Interviewer: The starting design is a 94-residue minibinder: SLDDYTDEELLEMLEEHLAEEGESDGEMIRDAKRYLREVIKATRAGDPRELARIFARAYRRFTDSQFLKFIAFLAQVAPEVTPIAAQVVLLLQQ

Its target is a ribbon-helix-helix domain-containing protein from Bartonella: MDVSDSIDWSKMTLQKISVRIEGHATSVSLEQPFLDILKTIARKKGQSLAFIITDIDSKRPQQVNLSSSLRIYALQSVLIQRL

Modelled complex:
């Protein structure tokens, strides 16, 4: 089976979300597949999406931007932790 | 973006990234470089279906840890292709 036939190609666009981090409104742009994974993680932990994003922002290395850190976190969660 | 670098620069950067992540498997490194060449070609061709097929082959070839190392490199140089990889992983895990 060709995996490309099962992908929802309409979900590959960037979605901008705004969260408040340390009193500042911060814009984060992520594609829907990553947002869906992050929402699943938030739901399983009983936490808001904003809390997850704030937590990752506080822990990320300064040379890795927030969107990249969130994509890697989402992928690590599904590949390694099987969420 | 992929356009910021030559193909040779990207291959060298991938090899360096994999070494920094502790990967010492010469066959994995060789295969990752081959997949990167395919990703570069498919991206320049505007062929997201071929990207999905490449990621499916890479996912089946690599351990989960190796696949994550490969995609983490792409998240740095070509983040626009990574949502396809995420969908492929979710589909193939089912």
């Amino acid at each position: 089976m060709d995996v490309s036939d099962s992908i929802d190609w309409s979900k590959m666009t960037l979605q901008k979300i705004s969260v408040r981090i340390e009193g500042h409104a911060t814009s984060v742009s992520l594609e829907q597949p990553f947002l869906d994974i992050l929402k699943t993680i938030a739901r399983k932990k009983g936490q808001s999406l904003a809390f997850i994003i704030t937590d990752i922002d506080s822990k990320r290395p300064q040379q890795v931007n927030l969107s990249s850190s969130l994509r890697i976190y989402a992928l690590q969660s599904v590949l390694i932790q099987r969420l | 973006s992929l356009d910021d670098y030559t193909d040779e620069e990207l291959l060298e950067m991938l090899e360096e990234h994999l070494a920094e992540e502790g990967e010492s498997d010469g066959e994995m490194i060789r295969d990752a470089k081959r997949y990167l060449r395919e990703v570069i070609k498919a991206t320049r061709a505007g062929d997201p279906r071929e990207l999905a097929r490449i990621f499916a082959r890479a996912y089946r070839r690599f351990t989960d840890s190796q696949f994550l190392k490969f995609i983490a490199f792409l998240a740095q140089v070509a983040p626009e292709v990574t949502p396809i990889a995420a969908q492929v992983v979710l589909l193939l895990q089912q």

How does the binder sit?

Designer: Its third helix lies along the target's N-terminal stretch, from Asp2 to Trp9. The fourth covers target Ile72, Leu75 and Leu79, and the fifth runs past target Met12, Phe34, Ile37 and Val78. All structures and binding effects here come from prediction, with no laboratory measurement behind them.

Interviewer: What happens when the binder takes A52G, R53W and Q93M?

Designer: Predicted affinity is far lower. Glycine gives up alanine's contact with target Ser4 and Trp9. Tryptophan trades the salt bridge to target Asp2 for a hydrogen bond to Ser4, and methionine loses the bond to target Val78's backbone. No single change can be blamed, and the starting design stays.

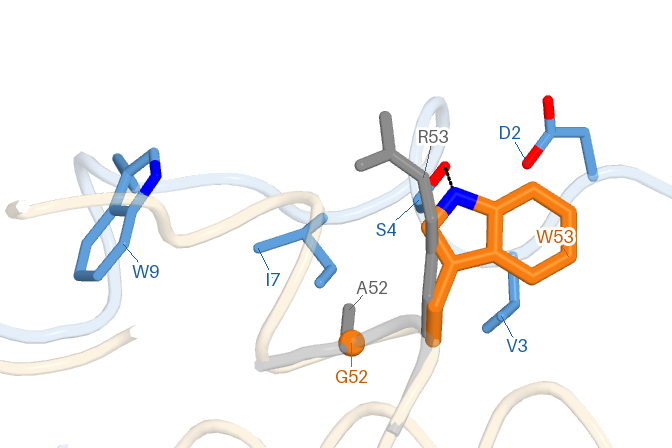
R53W and A52G near target Asp2, Ser4 and Trp9, with old side chains gray, new ones orange and target residues blue. Only one of the repeated predictions is pictured each time, with dashes for its possible hydrogen bonds; some don't hold up in repeat predictions, and the text doesn't count them.

Interviewer: What about I84R, V89F and Q93E, in the fifth helix?

Designer: They are predicted to diminish binding greatly, and the variant has no reliable placement, so its contacts are unknown. Binder Ile84 originally rests on target Trp9 and Met12, and Val89 on Leu79. Charge or extra bulk may fit those greasy spots poorly.

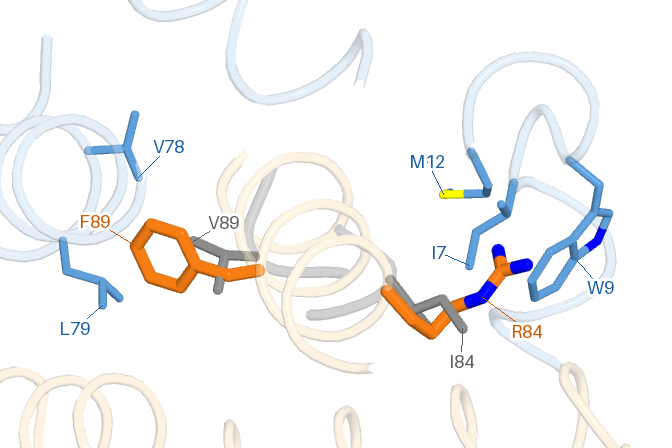
V89F and I84R overlaid on the earlier design's pose, near target Trp9, Met12 and Leu79.

Interviewer: And P48Y, in the third helix?

Designer: Predicted affinity is about the same. Tyrosine meets target Trp9 as proline does, while binder Arg49 and Ala52 lose touch with it, perhaps cancelling any gain. Proline stays.

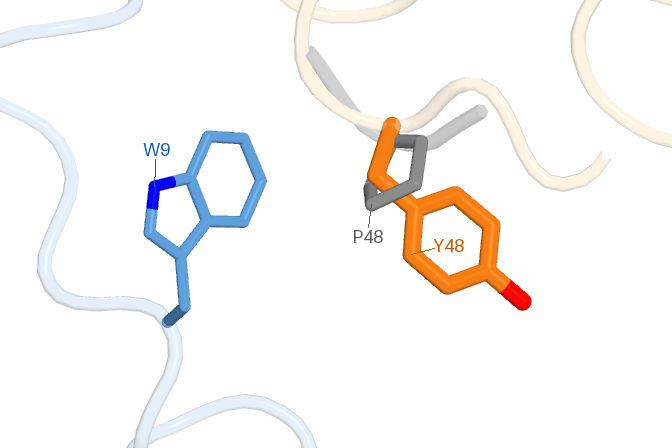
P48Y beside target Trp9.

Interviewer: How does V88Y fare?

Designer: The modelled interface deteriorates. Valine only grazes target Val3 and Ile7, whereas tyrosine settles against Val3. But binder Leu91 loses Val3, and Leu90 and Gln93 lose their respective contact and hydrogen bond with target Val78. The ring may displace its neighbours.

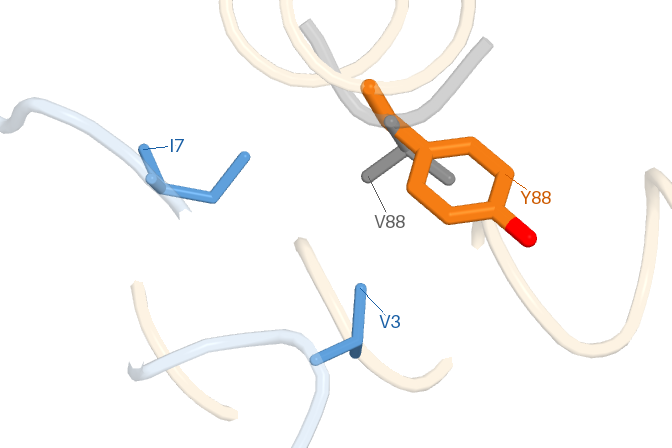
V88Y near target Val3 and Ile7.

Interviewer: What does P83K do?

Designer: It is expected to hurt. Proline nestles among target Met12, Glu31, Pro33 and Phe34. Lysine keeps Met12 and Glu31 but forms no salt bridge, and binder Thr82 also loses Phe34. A compact ring seems better suited here.

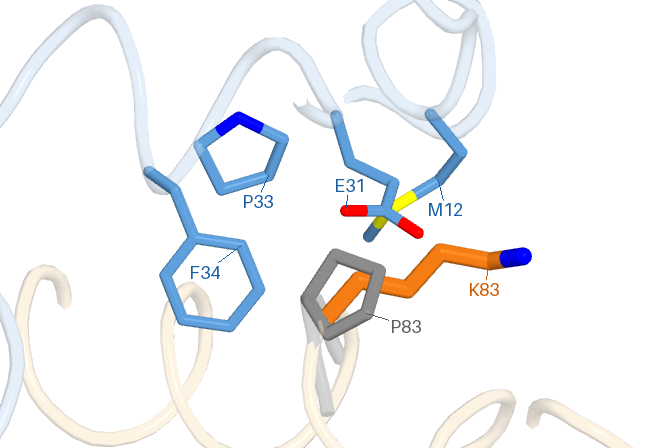
P83K among target Met12, Glu31, Pro33 and Phe34.

Interviewer: Take D64P, L91I and Q93R together.

Designer: The modelled interface improves, making this the best design so far. Proline keeps target Leu79 but gives up the salt bridge to Arg82. Isoleucine retains leucine's partners, target Val3, Ser6 and Ile7, and binder Val88 and Leu92 now reach Val3 too. At 93, the hydrogen bond moves from target Val78's backbone to Leu83's. This variant alone cannot apportion the credit.

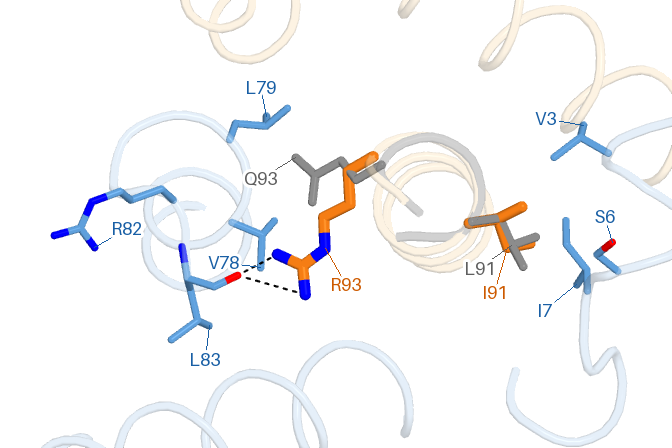
L91I near target Val3, Ser6 and Ile7, and Q93R near Val78 and Leu83.

Interviewer: Building on that, what about E21Q?

Designer: Predicted binding is essentially unchanged. Neither residue makes lasting contact with the target from this spot in the first helix, so the charge appears unimportant. Glutamate stays.

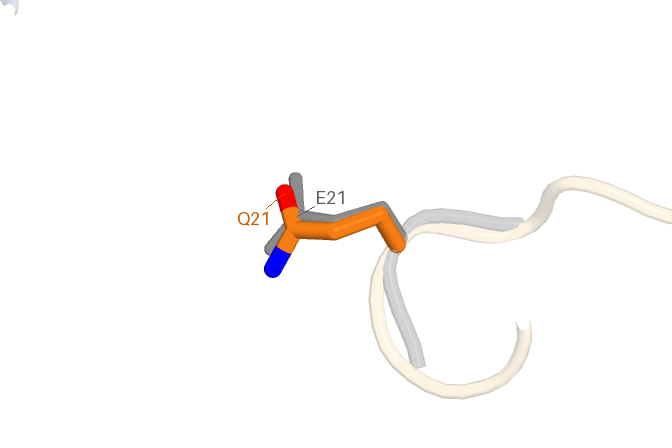
E21Q, with no target residue close enough to draw.

Interviewer: And R49M, L90I and R93L?

Designer: The modelled interface deteriorates sharply, and the binder shifts position. Methionine loses arginine's hydrogen bonds to target Ser4, salt bridge to Asp5 and contact with Trp9. Residue 90 moves from target Ile37 to Met12, Phe34 and Leu75, and Leu93 cannot supply the bond to target Leu83. The lost polar links may have helped fix the orientation.

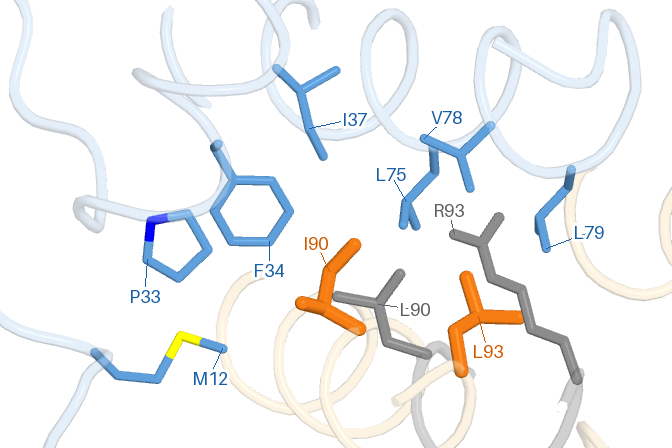
L90I and R93L near target Phe34, Ile37, Val78 and Leu79.

Interviewer: What if P64D restores the aspartate?

Designer: Predicted affinity is lower, even though the salt bridge to target Arg82 returns. Binder Arg93 switches its bond from target Leu83 to Val78 and comes close to Arg82, a like charge. This isolates proline as useful in this design, possibly by shaping the fourth helix, so it stays.

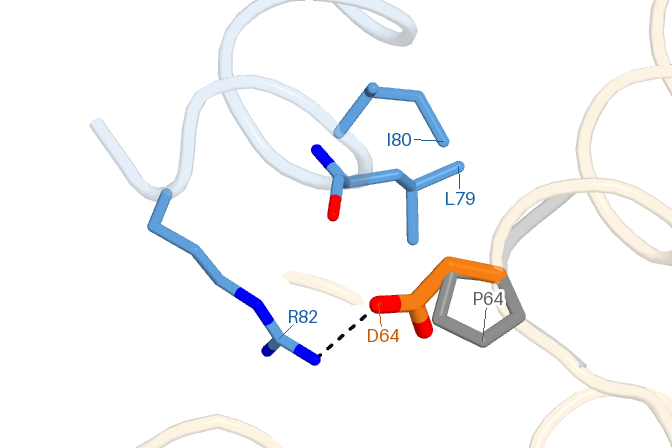
P64D near target Leu79, Ile80 and Arg82.

Interviewer: How about R53N, F67D and I91R?

Designer: Predicted affinity holds roughly level. Asparagine loses the salt bridge to target Asp2, aspartate still touches target Leu79, and Arg91 exchanges contact with target Ile7 for a hydrogen bond to Ser6. These sites may be tolerant, or gains may offset losses. None is kept.

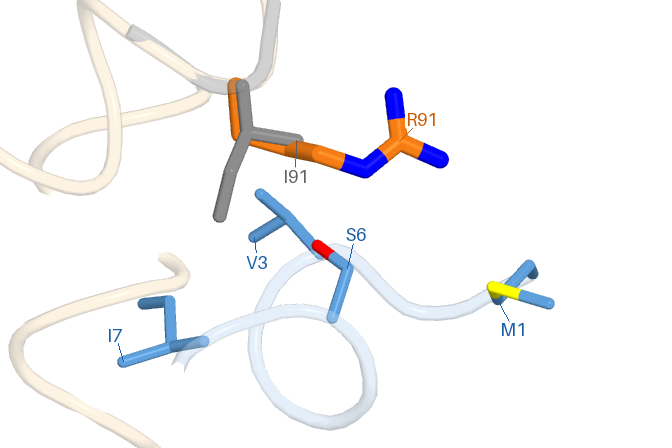
I91R near target Val3, Ser6 and Ile7.

Interviewer: And R49E, L68V and Q87V?

Designer: They are expected to hurt badly. Glutamate loses the bonds to target Ser4 and Asp5, and could repel the latter. Val68 reaches target Ile80 but misses Leu75. Val87 keeps glutamine's nonpolar contacts without its hydrogen bond to target Asp8's backbone. Any of these losses could contribute.

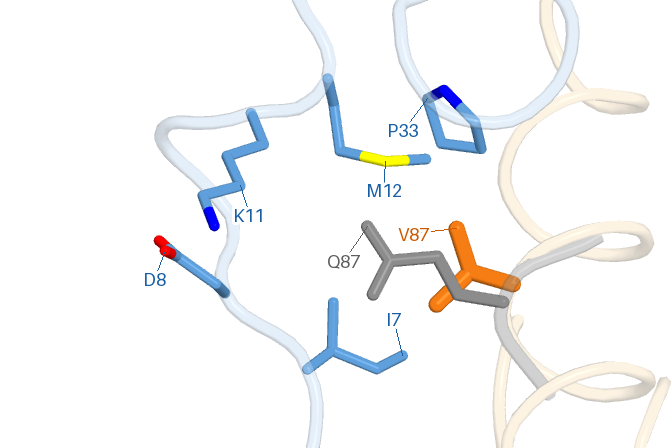
Q87V near target Ile7, Asp8, Met12 and Pro33.

Interviewer: What comes of S65Q, in the fourth helix?

Designer: The modelled interface is neither better nor worse. Glutamine leans on target Ile80, which serine merely brushes, but that apparently adds little. Serine stays.

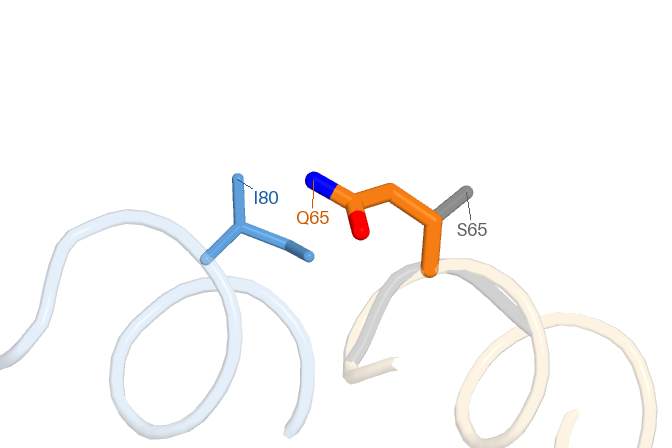
S65Q beside target Ile80.

Interviewer: Consider F67Y, L90T and R93H.

Designer: The set is predicted to diminish binding. Tyrosine keeps target Leu79, but the smaller, more polar threonine nearly loses target Ile37, and histidine bonds to target Val78 instead of Leu83. The latter two look the likelier causes, though neither is isolated.

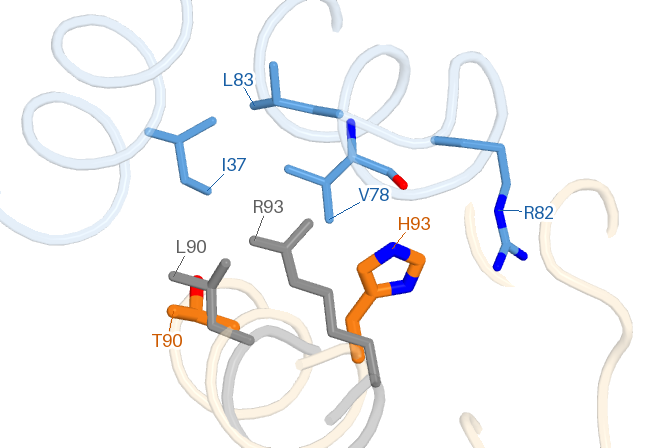
R93H and L90T near target Ile37, Val78 and Leu83.

Interviewer: And R53Q alone?

Designer: Predicted affinity hardly moves. A hydrogen bond replaces the salt bridge to target Asp2, suggesting that a positive charge is optional here. Arginine stays.

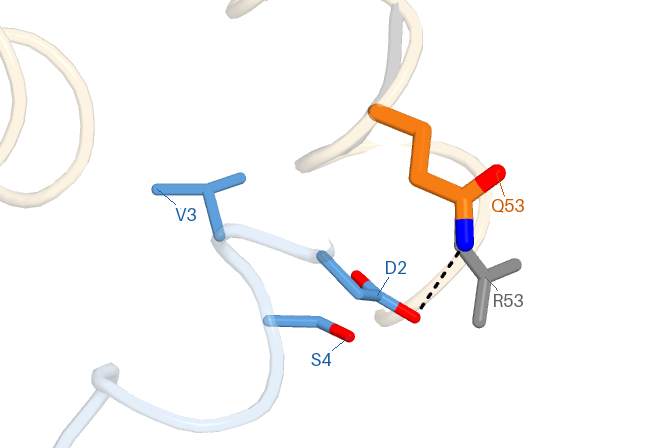
R53Q near target Asp2, Val3 and Ser4.

Interviewer: What about A86L, in the fifth helix?

Designer: It is predicted to boost binding, and this becomes the best design so far. Alanine touches only target Phe34, while leucine also reaches Pro33, Ile37 and Leu75. It probably fills a hydrophobic hollow between target helices, outweighing a few contacts lost elsewhere.

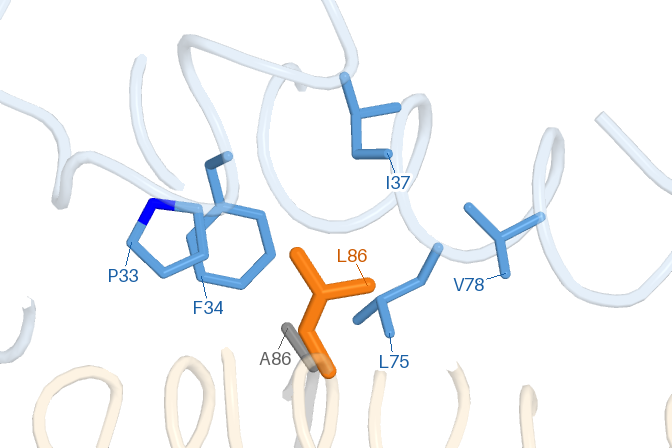
A86L among target Pro33, Phe34, Ile37 and Leu75.

Interviewer: With that leucine in place, how does I91A do?

Designer: Predicted binding is much the same. Alanine loses target Val3 and Ile7 and only skims Ser6, so isoleucine's contacts seem to contribute little. The change is not adopted.

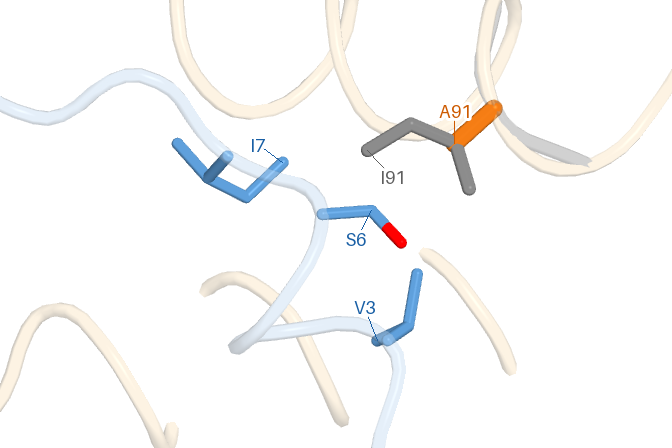
I91A near target Val3, Ser6 and Ile7.

Interviewer: And I91L?

Designer: Predicted affinity is again comparable. Leucine touches target Val3 and Ser6, while binder Val88 and Leu92 lose Val3. Isoleucine stays, though L91I now seems an unlikely source of the earlier gain.

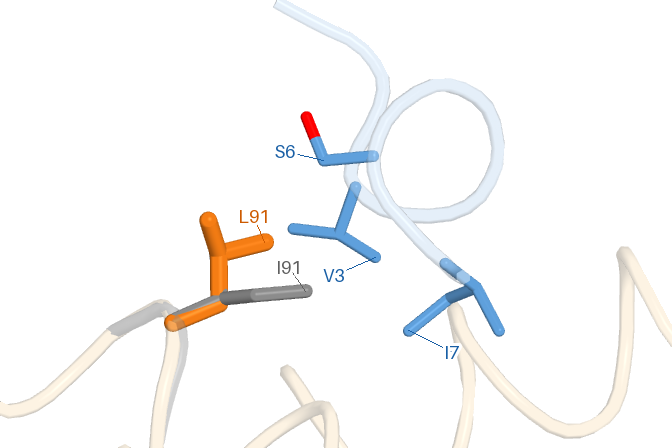
I91L near target Val3, Ser6 and Ile7.

Interviewer: What happens with R49M, I91R and L92M?

Designer: The modelled interface deteriorates. Met49 keeps only a contact with target Ser4, losing the polar bonds and Trp9. Arg91 bonds to target Ser6's backbone, and Met92 drifts from target Val3. Since position 91 has been tolerant, I suspect the loss of Arg49, but it never changes alone.

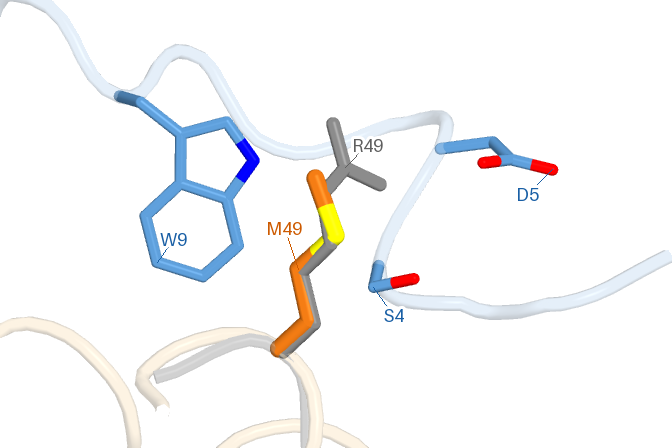
R49M near target Ser4, Asp5 and Trp9.

Interviewer: And T82L?

Designer: It has little predicted effect. Leucine keeps target Phe34 and adds Arg71, but binder Ile71 loses target Leu75, and Gln87 loses Pro33. The exchange may simply balance out, and threonine stays.

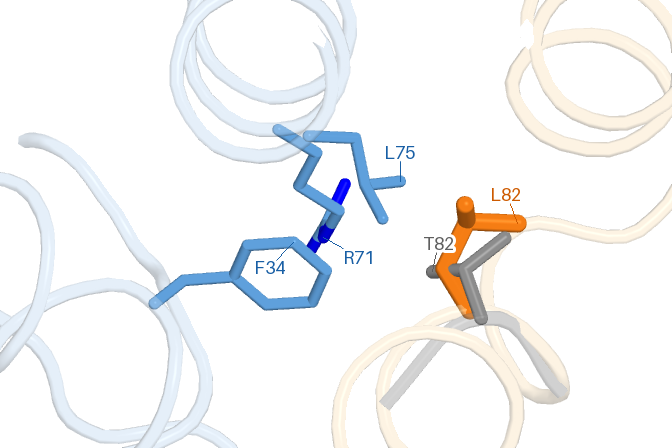
T82L near target Phe34, Arg71 and Leu75.

Interviewer: Which design is best overall?

Designer: The one carrying D64P, A86L, L91I and Q93R. Its interface is confidently modelled, and its predicted affinity is far higher than at the start. Its sequence is: SLDDYTDEELLEMLEEHLAEEGESDGEMIRDAKRYLREVIKATRAGDPRELARIFARAYRRFTPSQFLKFIAFLAQVAPEVTPIALQVVLILRQ

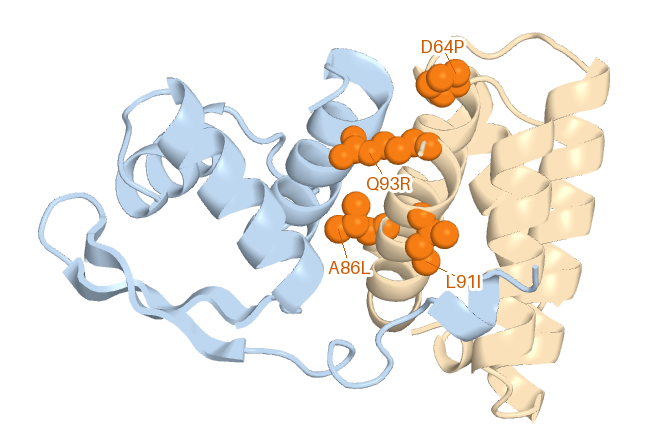
The final complex, with the target pale blue, the binder pale orange and side chains that differ from the start as orange spheres.

Interviewer: What does this target want from a binder?

Designer: The predictions favor a well-fitted hydrophobic centre. The clearest evidence is for binder Leu86 against target Pro33, Phe34, Ile37 and Leu75, with proline at binder positions 64 and 83. Grouped changes suggest keeping binder Ile84 on target Trp9 and Met12, Leu68 on Leu75, and Leu90 on Ile37.

Around that centre they favor polar links, again on grouped evidence: binder Arg49 to target Ser4 and Asp5, Gln87 to Asp8's backbone, and Arg93 to Leu83's backbone. Binder positions 48, 53, 65, 82 and 91 tolerate the alternatives tried. Avoid tyrosine at 88 and lysine at 83, be wary of replacing Arg49, and do not assume that an added salt bridge or contact raises predicted affinity.